The target was a DNA topoisomerase I sequence from the Microgenomates group, possibly a single domain: MSQVRVESSFTDSQKVACFAKIISTIIETGYGEGLDVEYSNRWTNFNNIRQMTELKTAKYTFVGPLTVGAILGKANKSQIDALSKLGLLIGLAFQIQDDILGVFGKEKVVGKSVLGDLREGKNTLLIHKTKEMLSGKKREELARIWGKKNAGNRDLKRVQKLIINSGALFWAENEKAKLVKSAKVYIKSITRDNDLQSSFSELADFVITRDK

The starting design was a 66-residue, three-helix minibinder: MSSRREELAEFFEELAERIEGGDEEDLDDAEKVIKVLAKFFYDFDPEEYDLWLGLALFVFRFIPKD

The two are predicted to dock like this:
Amino acid sequence: MSQVRVESSFTDSQKVACFAKIISTIIETGYGEGLDVEYSNRWTNFNNIRQMTELKTAKYTFVGPLTVGAILGKANKSQIDALSKLGLLIGLAFQIQDDILGVFGKEKVVGKSVLGDLREGKNTLLIHKTKEMLSGKKREELARIWGKKNAGNRDLKRVQKLIINSGALFWAENEKAKLVKSAKVYIKSITRDNDLQSSFSELADFVITRDK
Amino acid sequence: MSSRREELAEFFEELAERIEGGDEEDLDDAEKVIKVLAKFFYDFDPEEYDLWLGLALFVFRFIPKD
Repeated sequence: MSQVRVESSFTDSQKVACFAKIISTIIETGYGEGLDVEYSNRWTNFNNIRQMTELKTAKYTFVGPLTVGAILGKANKSQIDALSKLGLLIGLAFQIQDDILGVFGKEKVVGKSVLGDLREGKNTLLIHKTKEMLSGKKREELARIWGKKNAGNRDLKRVQKLIINSGALFWAENEKAKLVKSAKVYIKSITRDNDLQSSFSELADFVITRDK
Repeated sequence: MSSRREELAEFFEELAERIEGGDEEDLDDAEKVIKVLAKFFYDFDPEEYDLWLGLALFVFRFIPKD
């Protein structure tokens, strides 16, 4: 199962720490995937979707690799903690950007259909915020469209209008920017090298300005 | 899914190329270890694997060399 025999100059302590980090990431991702399954069977509130996204996506995609690289690079505990916090925040921002692109992105640029999330009924932060901000018949209308397996471009345009008119798109644009700003606070705790600080800042900004 | 992460991976590769650093032998060793860890614990398609690898190597290369 595990390929633990790898020729390297890294210490056993480093290898054990990396393995422990990977194991904890797998456990947390598993909890997040379990929540995703549960929430696909019943609607839930926005905060539950945020928790799910932190576990399922942010820790797996960003915190894991950033901290593994840091451990192998002999980062101290303070640097690893700062990388974890930065990774969690940019991972949430990354997912909000993906949610926006998945509904509002242009197929030429994104390289795939923008009907996928809609047809799947994906538990996105954007759609759950939209549900929270809508009421009455508009909320019921969203529920009928989101997850419709044969949804077409008319359905997509209606969902887009519901998201915009609810204010959820405006919220999402502001929230991803706030998350990146908050993440940048930790850069000084990661490195004092100005060029490296700029590199982390560019990565954080790119997470939310990318077209795909 | 993979196309959304591909742009980020390409950006990371560009950023790493602009910032010289790291002993070539140490980078080779880190890549080997990270590949084993990444492949074992994530159901990767190639683009998710490349993103994971690139982020880990980016931090490895530069954090301790302030």

The site was largely helical and hydrophobic. Binder helix 1 lay against target Phe94, Asp98, Glu202 and Phe206, helix 2 against target Phe10, Ile22 and Tyr60, and helix 3 along target Pro65 to Ala75. All structures and outcomes described here were predicted by computation, and none was measured. Below, mutations refer to the binder, and three-letter names to the target unless marked otherwise.

The first step, aspartate 29 to glutamate, was superior by the score and became the current lead. Both side chains hydrogen-bonded to Ser9 and touched Phe10. The extra methylene may have let the carboxylate reach this loop more comfortably.

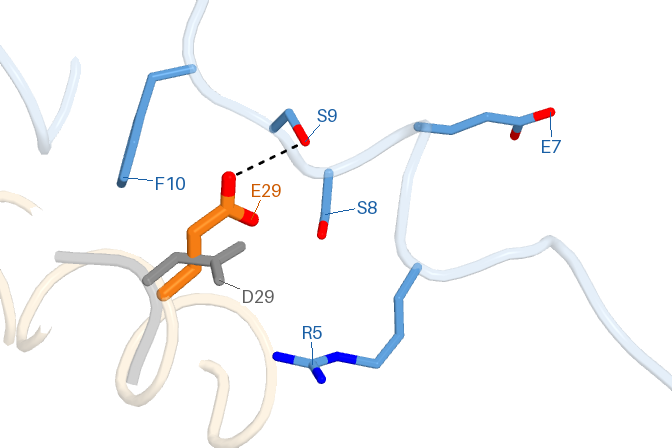
Aspartate 29 to glutamate near target Ser9 and Phe10, with the old side chain gray, the new one orange and target residues blue. Here and below, any dashes link polar atoms that lie close in one sampled model; a bond that most other predictions lack is treated as absent in the text.

Glutamate 48 to aspartate, in helix 3, was inferior and was discarded. The glutamate had hydrogen-bonded to Thr61, whereas the aspartate only rested against Tyr60, probably being too short for that bond.

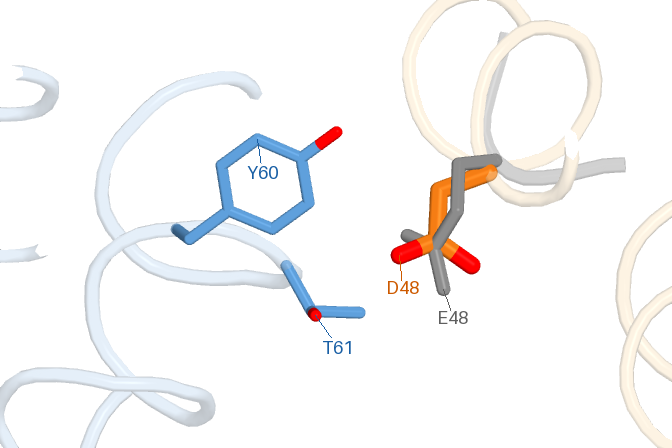
Glutamate 48 to aspartate, with target Tyr60 and Thr61.

Combining phenylalanine 12 to histidine, tyrosine 42 to arginine and tryptophan 52 to serine gave a far inferior design, with no reliably predicted placement. The original rings had covered Leu203, Tyr60 and the patch around Ile22, Pro65 and Val68, respectively. Lost hydrophobic packing was a likely cause, though no single mutation could be blamed.

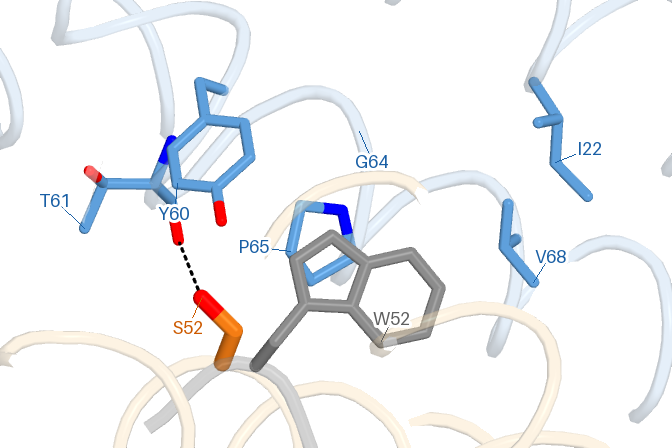
Tryptophan 52 to serine, with target Ile22, Pro65 and Val68.

Aspartate 28 to threonine, glutamate 29 to lysine and isoleucine 34 to serine were together far inferior by the score, leaving the binding mode uncertain. Position 28 had made no stable contact, so the charge reversal beside Ser9 and the loss of a nonpolar partner for Leu72 were the likelier causes.

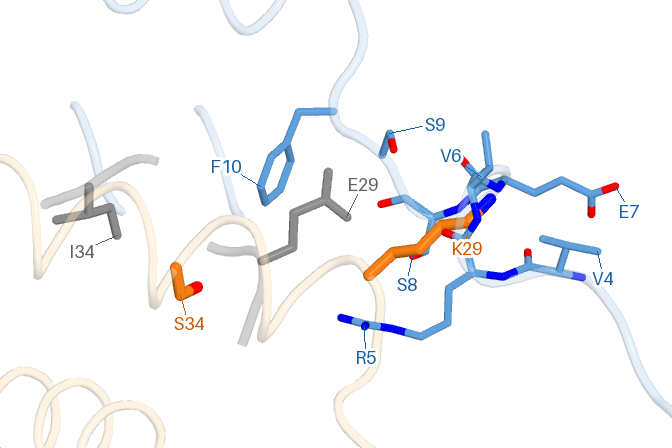
Glutamate 29 to lysine and isoleucine 34 to serine, overlaid on the earlier pose near target Ser8, Ser9 and Phe10.

Changing methionine 1 to histidine proved inferior. Either terminal residue merely grazed Gly111, and binder Phe62 actually gained packing elsewhere, so the contacts did not explain the result.

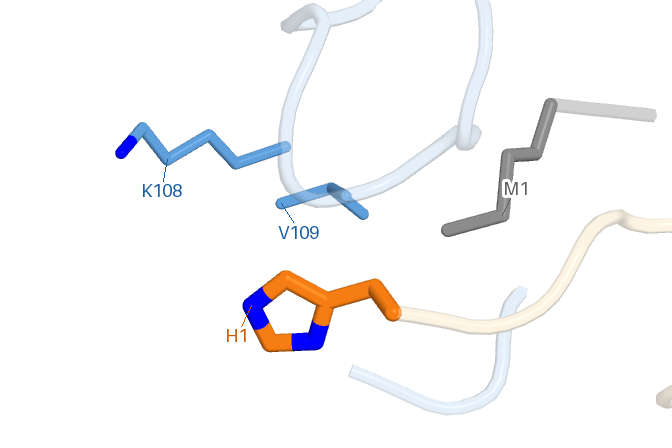
Methionine 1 to histidine near target Lys108 and Val109, with the old binder overlaid on the new pose.

Tyrosine 42 to histidine was inferior to the current lead. The tyrosine had packed against Tyr60 and hydrogen-bonded to its backbone, while histidine held no lasting contact. The smaller ring presumably lacked the phenol's reach.

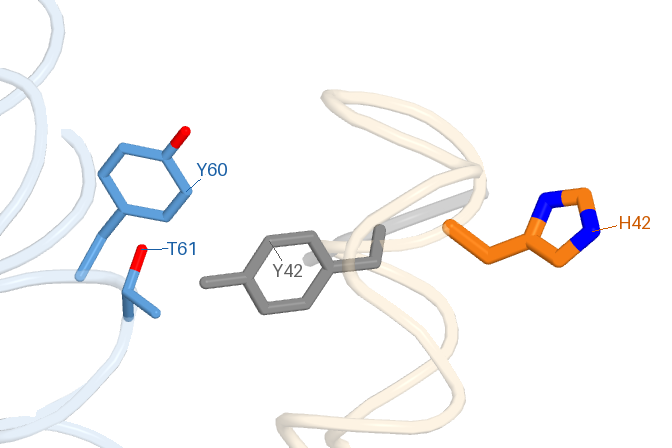
Tyrosine 42 to histidine, with target Tyr60 and Thr61.

Alanine 56 to valine was far inferior by the score, and the complex could no longer be modelled with confidence. The alanine methyl had sat directly on Pro65, suggesting that the helices approached too closely there to admit a branched side chain.

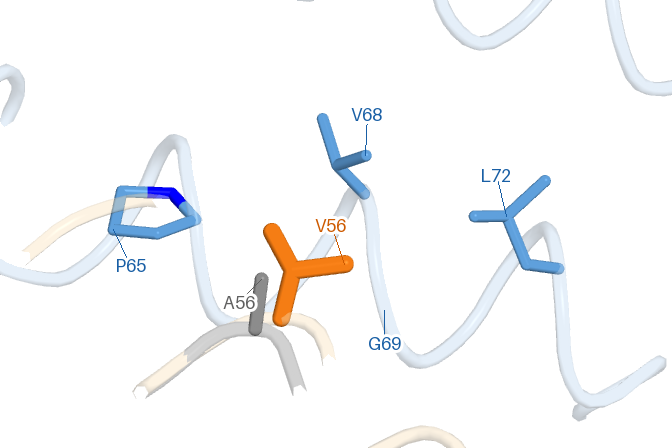
Alanine 56 to valine, with target Pro65, Val68 and Gly69.

At the neighbouring position, leucine 55 to alanine was superior and was carried forward. Leucine had touched Phe62, Pro65 and Leu66, of which alanine kept only Pro65, while the binder's own Phe62 gained Ile190 and Phe200. Removing bulk may have let helix 3 settle better farther along its length.

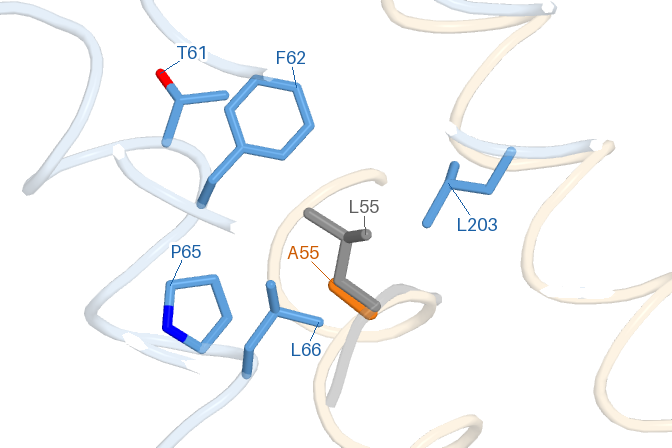
Leucine 55 to alanine, with target Phe62, Pro65 and Leu66.

The next step joined valine 33 to glutamate, phenylalanine 41 to tyrosine and aspartate 66 to serine; it was superior and became the current lead. The new glutamate left Leu72 and took over hydrogen bonds to Ser8 and the Ser9 backbone from binder Glu29. The ring at 41 moved from Ile22 and Ile26 to Tyr60. The serine kept a hydrogen bond to Gln79 but lost those to Thr191 and Arg192. The gain could not be assigned to any one mutation.

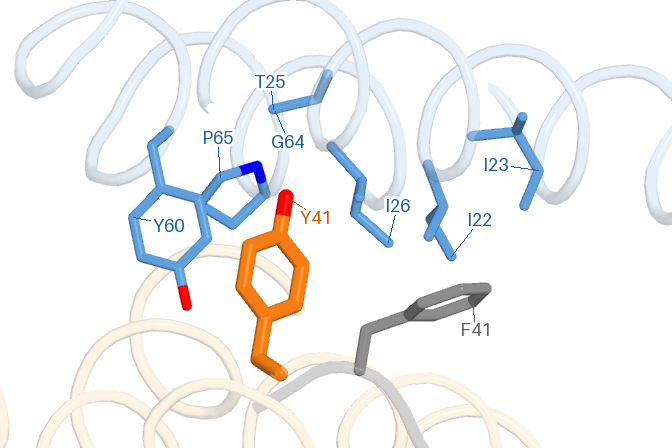
Phenylalanine 41 to tyrosine, with target Ile22, Ile26 and Tyr60.

Leucine 15 to valine, phenylalanine 60 to methionine and isoleucine 63 to alanine made the design far inferior. Valine drew back from Ser199, methionine kept Phe10, Gly69 and Leu72 but lost Gly73, and alanine gave up Ala70 and Ala75. Together, the smaller side chains probably left the interface underfilled.

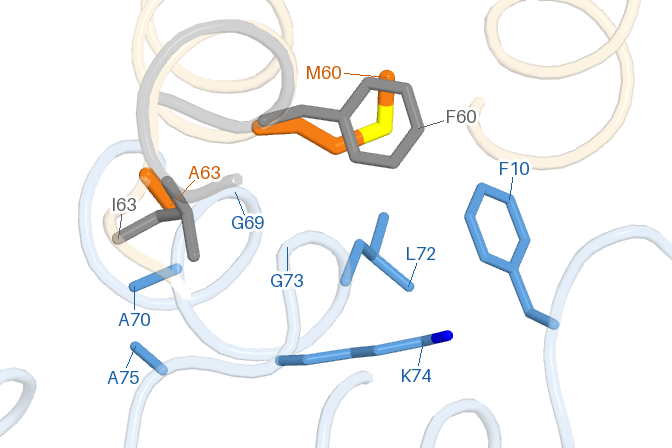
Phenylalanine 60 to methionine and isoleucine 63 to alanine, with target Phe10, Gly73 and Ala75.

Tryptophan 52 to phenylalanine was superior by the score and was adopted. The smaller ring retained Ile22, Pro65 and Val68. Among other shifts, binder Tyr41 gained a hydrogen bond to the Tyr60 backbone and binder Phe12 reached Leu66. A phenyl ring apparently sufficed for this nonpolar patch and may have fitted it more easily.

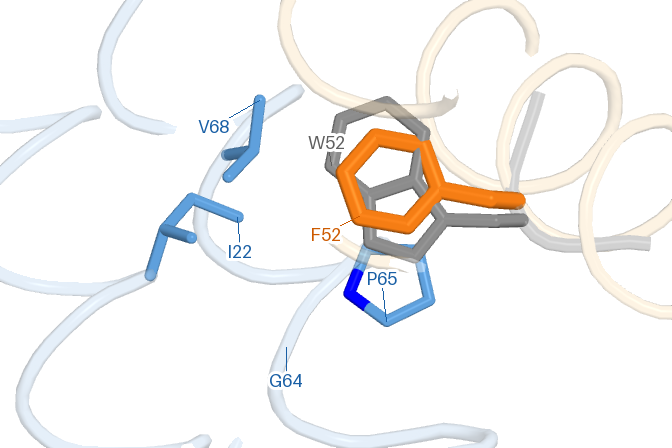
Tryptophan 52 to phenylalanine, with target Ile22, Pro65 and Val68.

Isoleucine 63 to leucine left the score about level and was not retained. Leucine added Ala70 to the existing contacts with Gly73 and Ala75, suggesting that either aliphatic shape suited this surface.

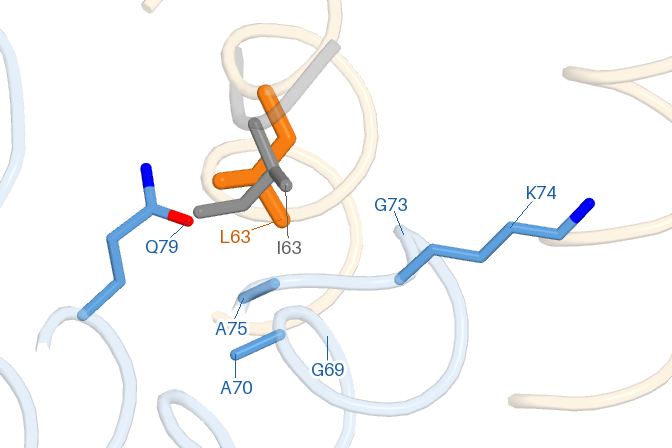
Isoleucine 63 to leucine, with target Ala70, Gly73 and Ala75.

Serine 3 to threonine, glutamate 25 to glutamine and aspartate 45 to asparagine were jointly neutral, and the current lead stood. None of these positions engaged the target consistently before or after, which probably explained why removing two negative charges mattered little.

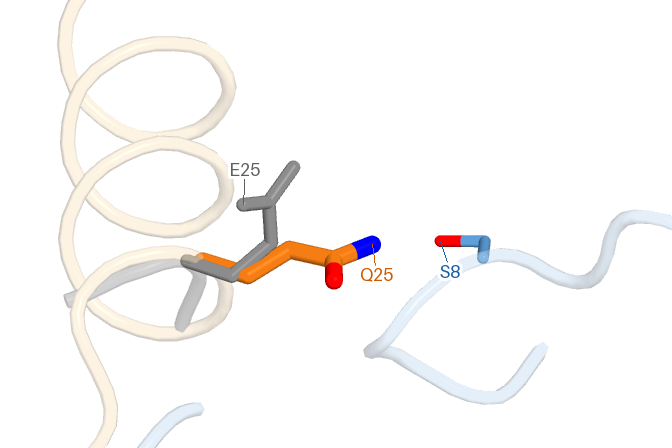
Glutamate 25 to glutamine, with target Ser8.

Arginine 4 to methionine was roughly equivalent by the score and was set aside. Arginine had formed a salt bridge with Asp98 and hydrogen bonds to the backbones of Phe94 and Val207. Methionine instead lay against Phe94, Asp98, Arg210 and Lys212, and this packing may have offset the lost polar bonds.

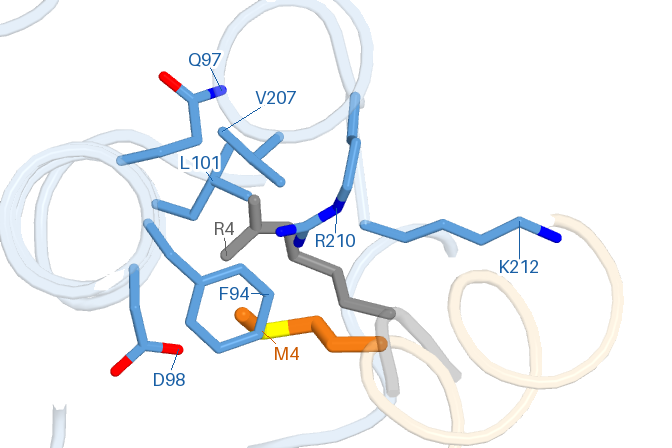
Arginine 4 to methionine, with target Phe94, Asp98 and Val207.

Glutamate 33 to valine, isoleucine 34 to glutamine and alanine 55 to lysine were far inferior in combination. Valine touched Phe10 in place of Lys15, glutamine lost the isoleucine's contact with Leu72, and lysine hydrogen-bonded to the Thr61 backbone. The binder shifted on the target, perhaps because a long, charged side chain now stood against Pro65, although the effects were not separated.

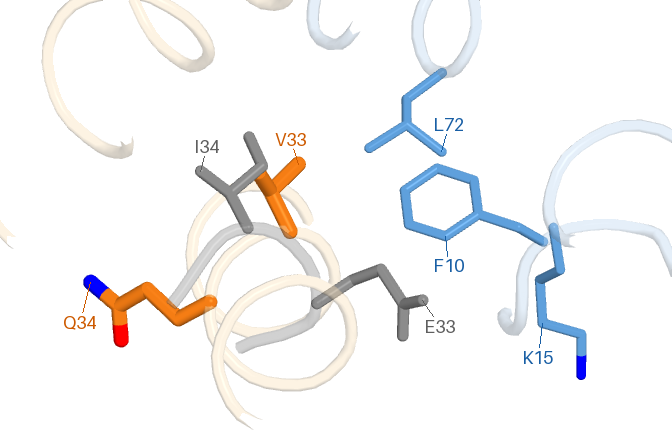
Glutamate 33 to valine and isoleucine 34 to glutamine, with target Phe10, Lys15 and Leu72.

Valine 59 to isoleucine scored on a par with the current lead and was not kept. Isoleucine preserved packing with Leu66, Gly69, Ala70 and Leu83 and also reached Phe200, so the added methyl group seemed to fit without bringing an advantage.

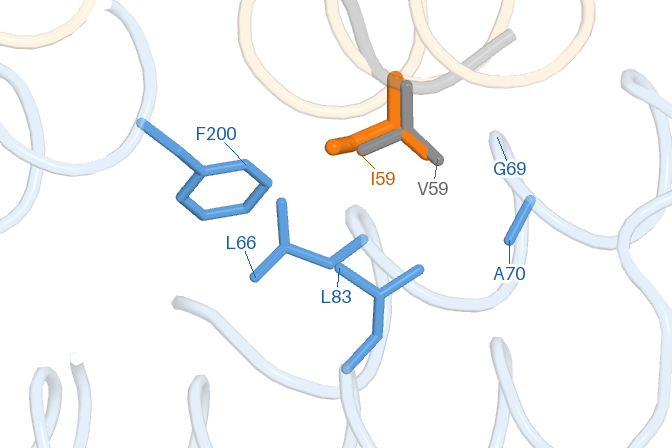
Valine 59 to isoleucine, with target Leu66, Leu83 and Phe200.

A step combining arginine 18 to glutamine, leucine 37 to alanine and phenylalanine 60 to tryptophan was far inferior. Glutamine forfeited the salt bridge to Glu202, alanine scarcely reached Cys18, and tryptophan, despite its size, lost Gly73. Any of these losses could have contributed.

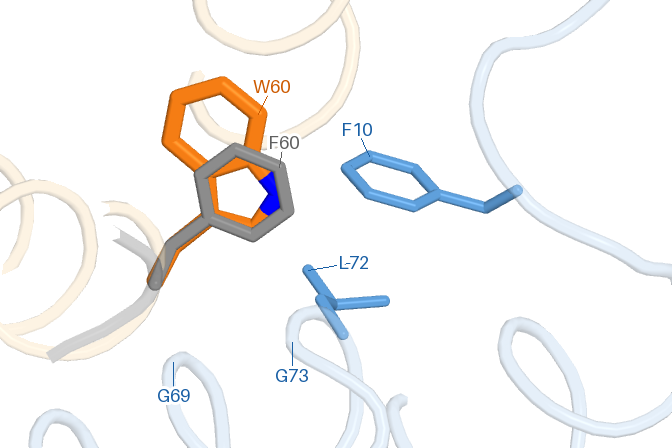
Phenylalanine 60 to tryptophan, with target Phe10, Gly69, Leu72 and Gly73.

Serine 2 to lysine, valine 59 to alanine and proline 64 to valine were together superior by the score and were kept. Position 2 still had no stable partner, and position 64 still only brushed Gly73. Alanine held Leu66 and Gly69 but released Ala70 and Leu83, while binder Phe12 moved from Leu66 to Phe62 and binder Leu15 gained Leu203. The helices may have repacked, but the contacts offered no clear explanation.

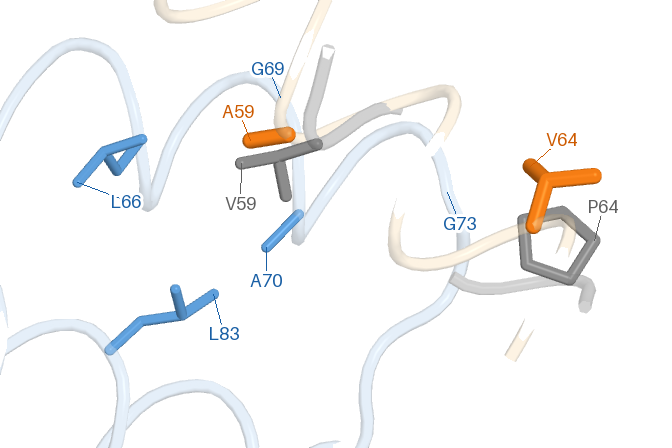
Valine 59 to alanine and proline 64 to valine, with target Leu66, Gly69 and Gly73.

That design was the best overall, far superior to the start by the score and with a confidently predicted interface: MKSRREELAEFFEELAERIEGGDEEDLDEAEKEIKVLAKFYYDFDPEEYDLFLGAALFAFRFIVKS

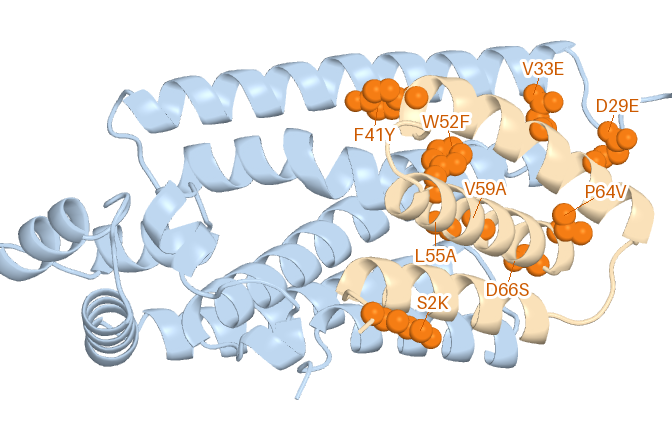
The final complex, with the target pale blue, the binder pale orange and side chains that differ from the start as orange spheres.

Taken together, the predictions favored a binder whose helix 3 lay close along the target, with alanines at 55 and 56 facing Pro65, phenylalanines at 52 and 60 on either side, and isoleucine or leucine at 63. Position 59 accepted alanine, valine or isoleucine. Around this core they favored tyrosine at 42 against Tyr60, glutamate over aspartate at 48, and acidic side chains on helix 2 near the Ser9 loop. On the weaker evidence of combined mutations, they also favored nonpolar residues at 12, 15, 34 and 37, and arginine at 18 opposite Glu202, whereas the salt bridge from position 4 was replaceable. They disfavored added bulk against Pro65, shorter side chains at 42 and 48, and sets of mutations that made the hydrophobic face polar or cut back several of its large side chains at once.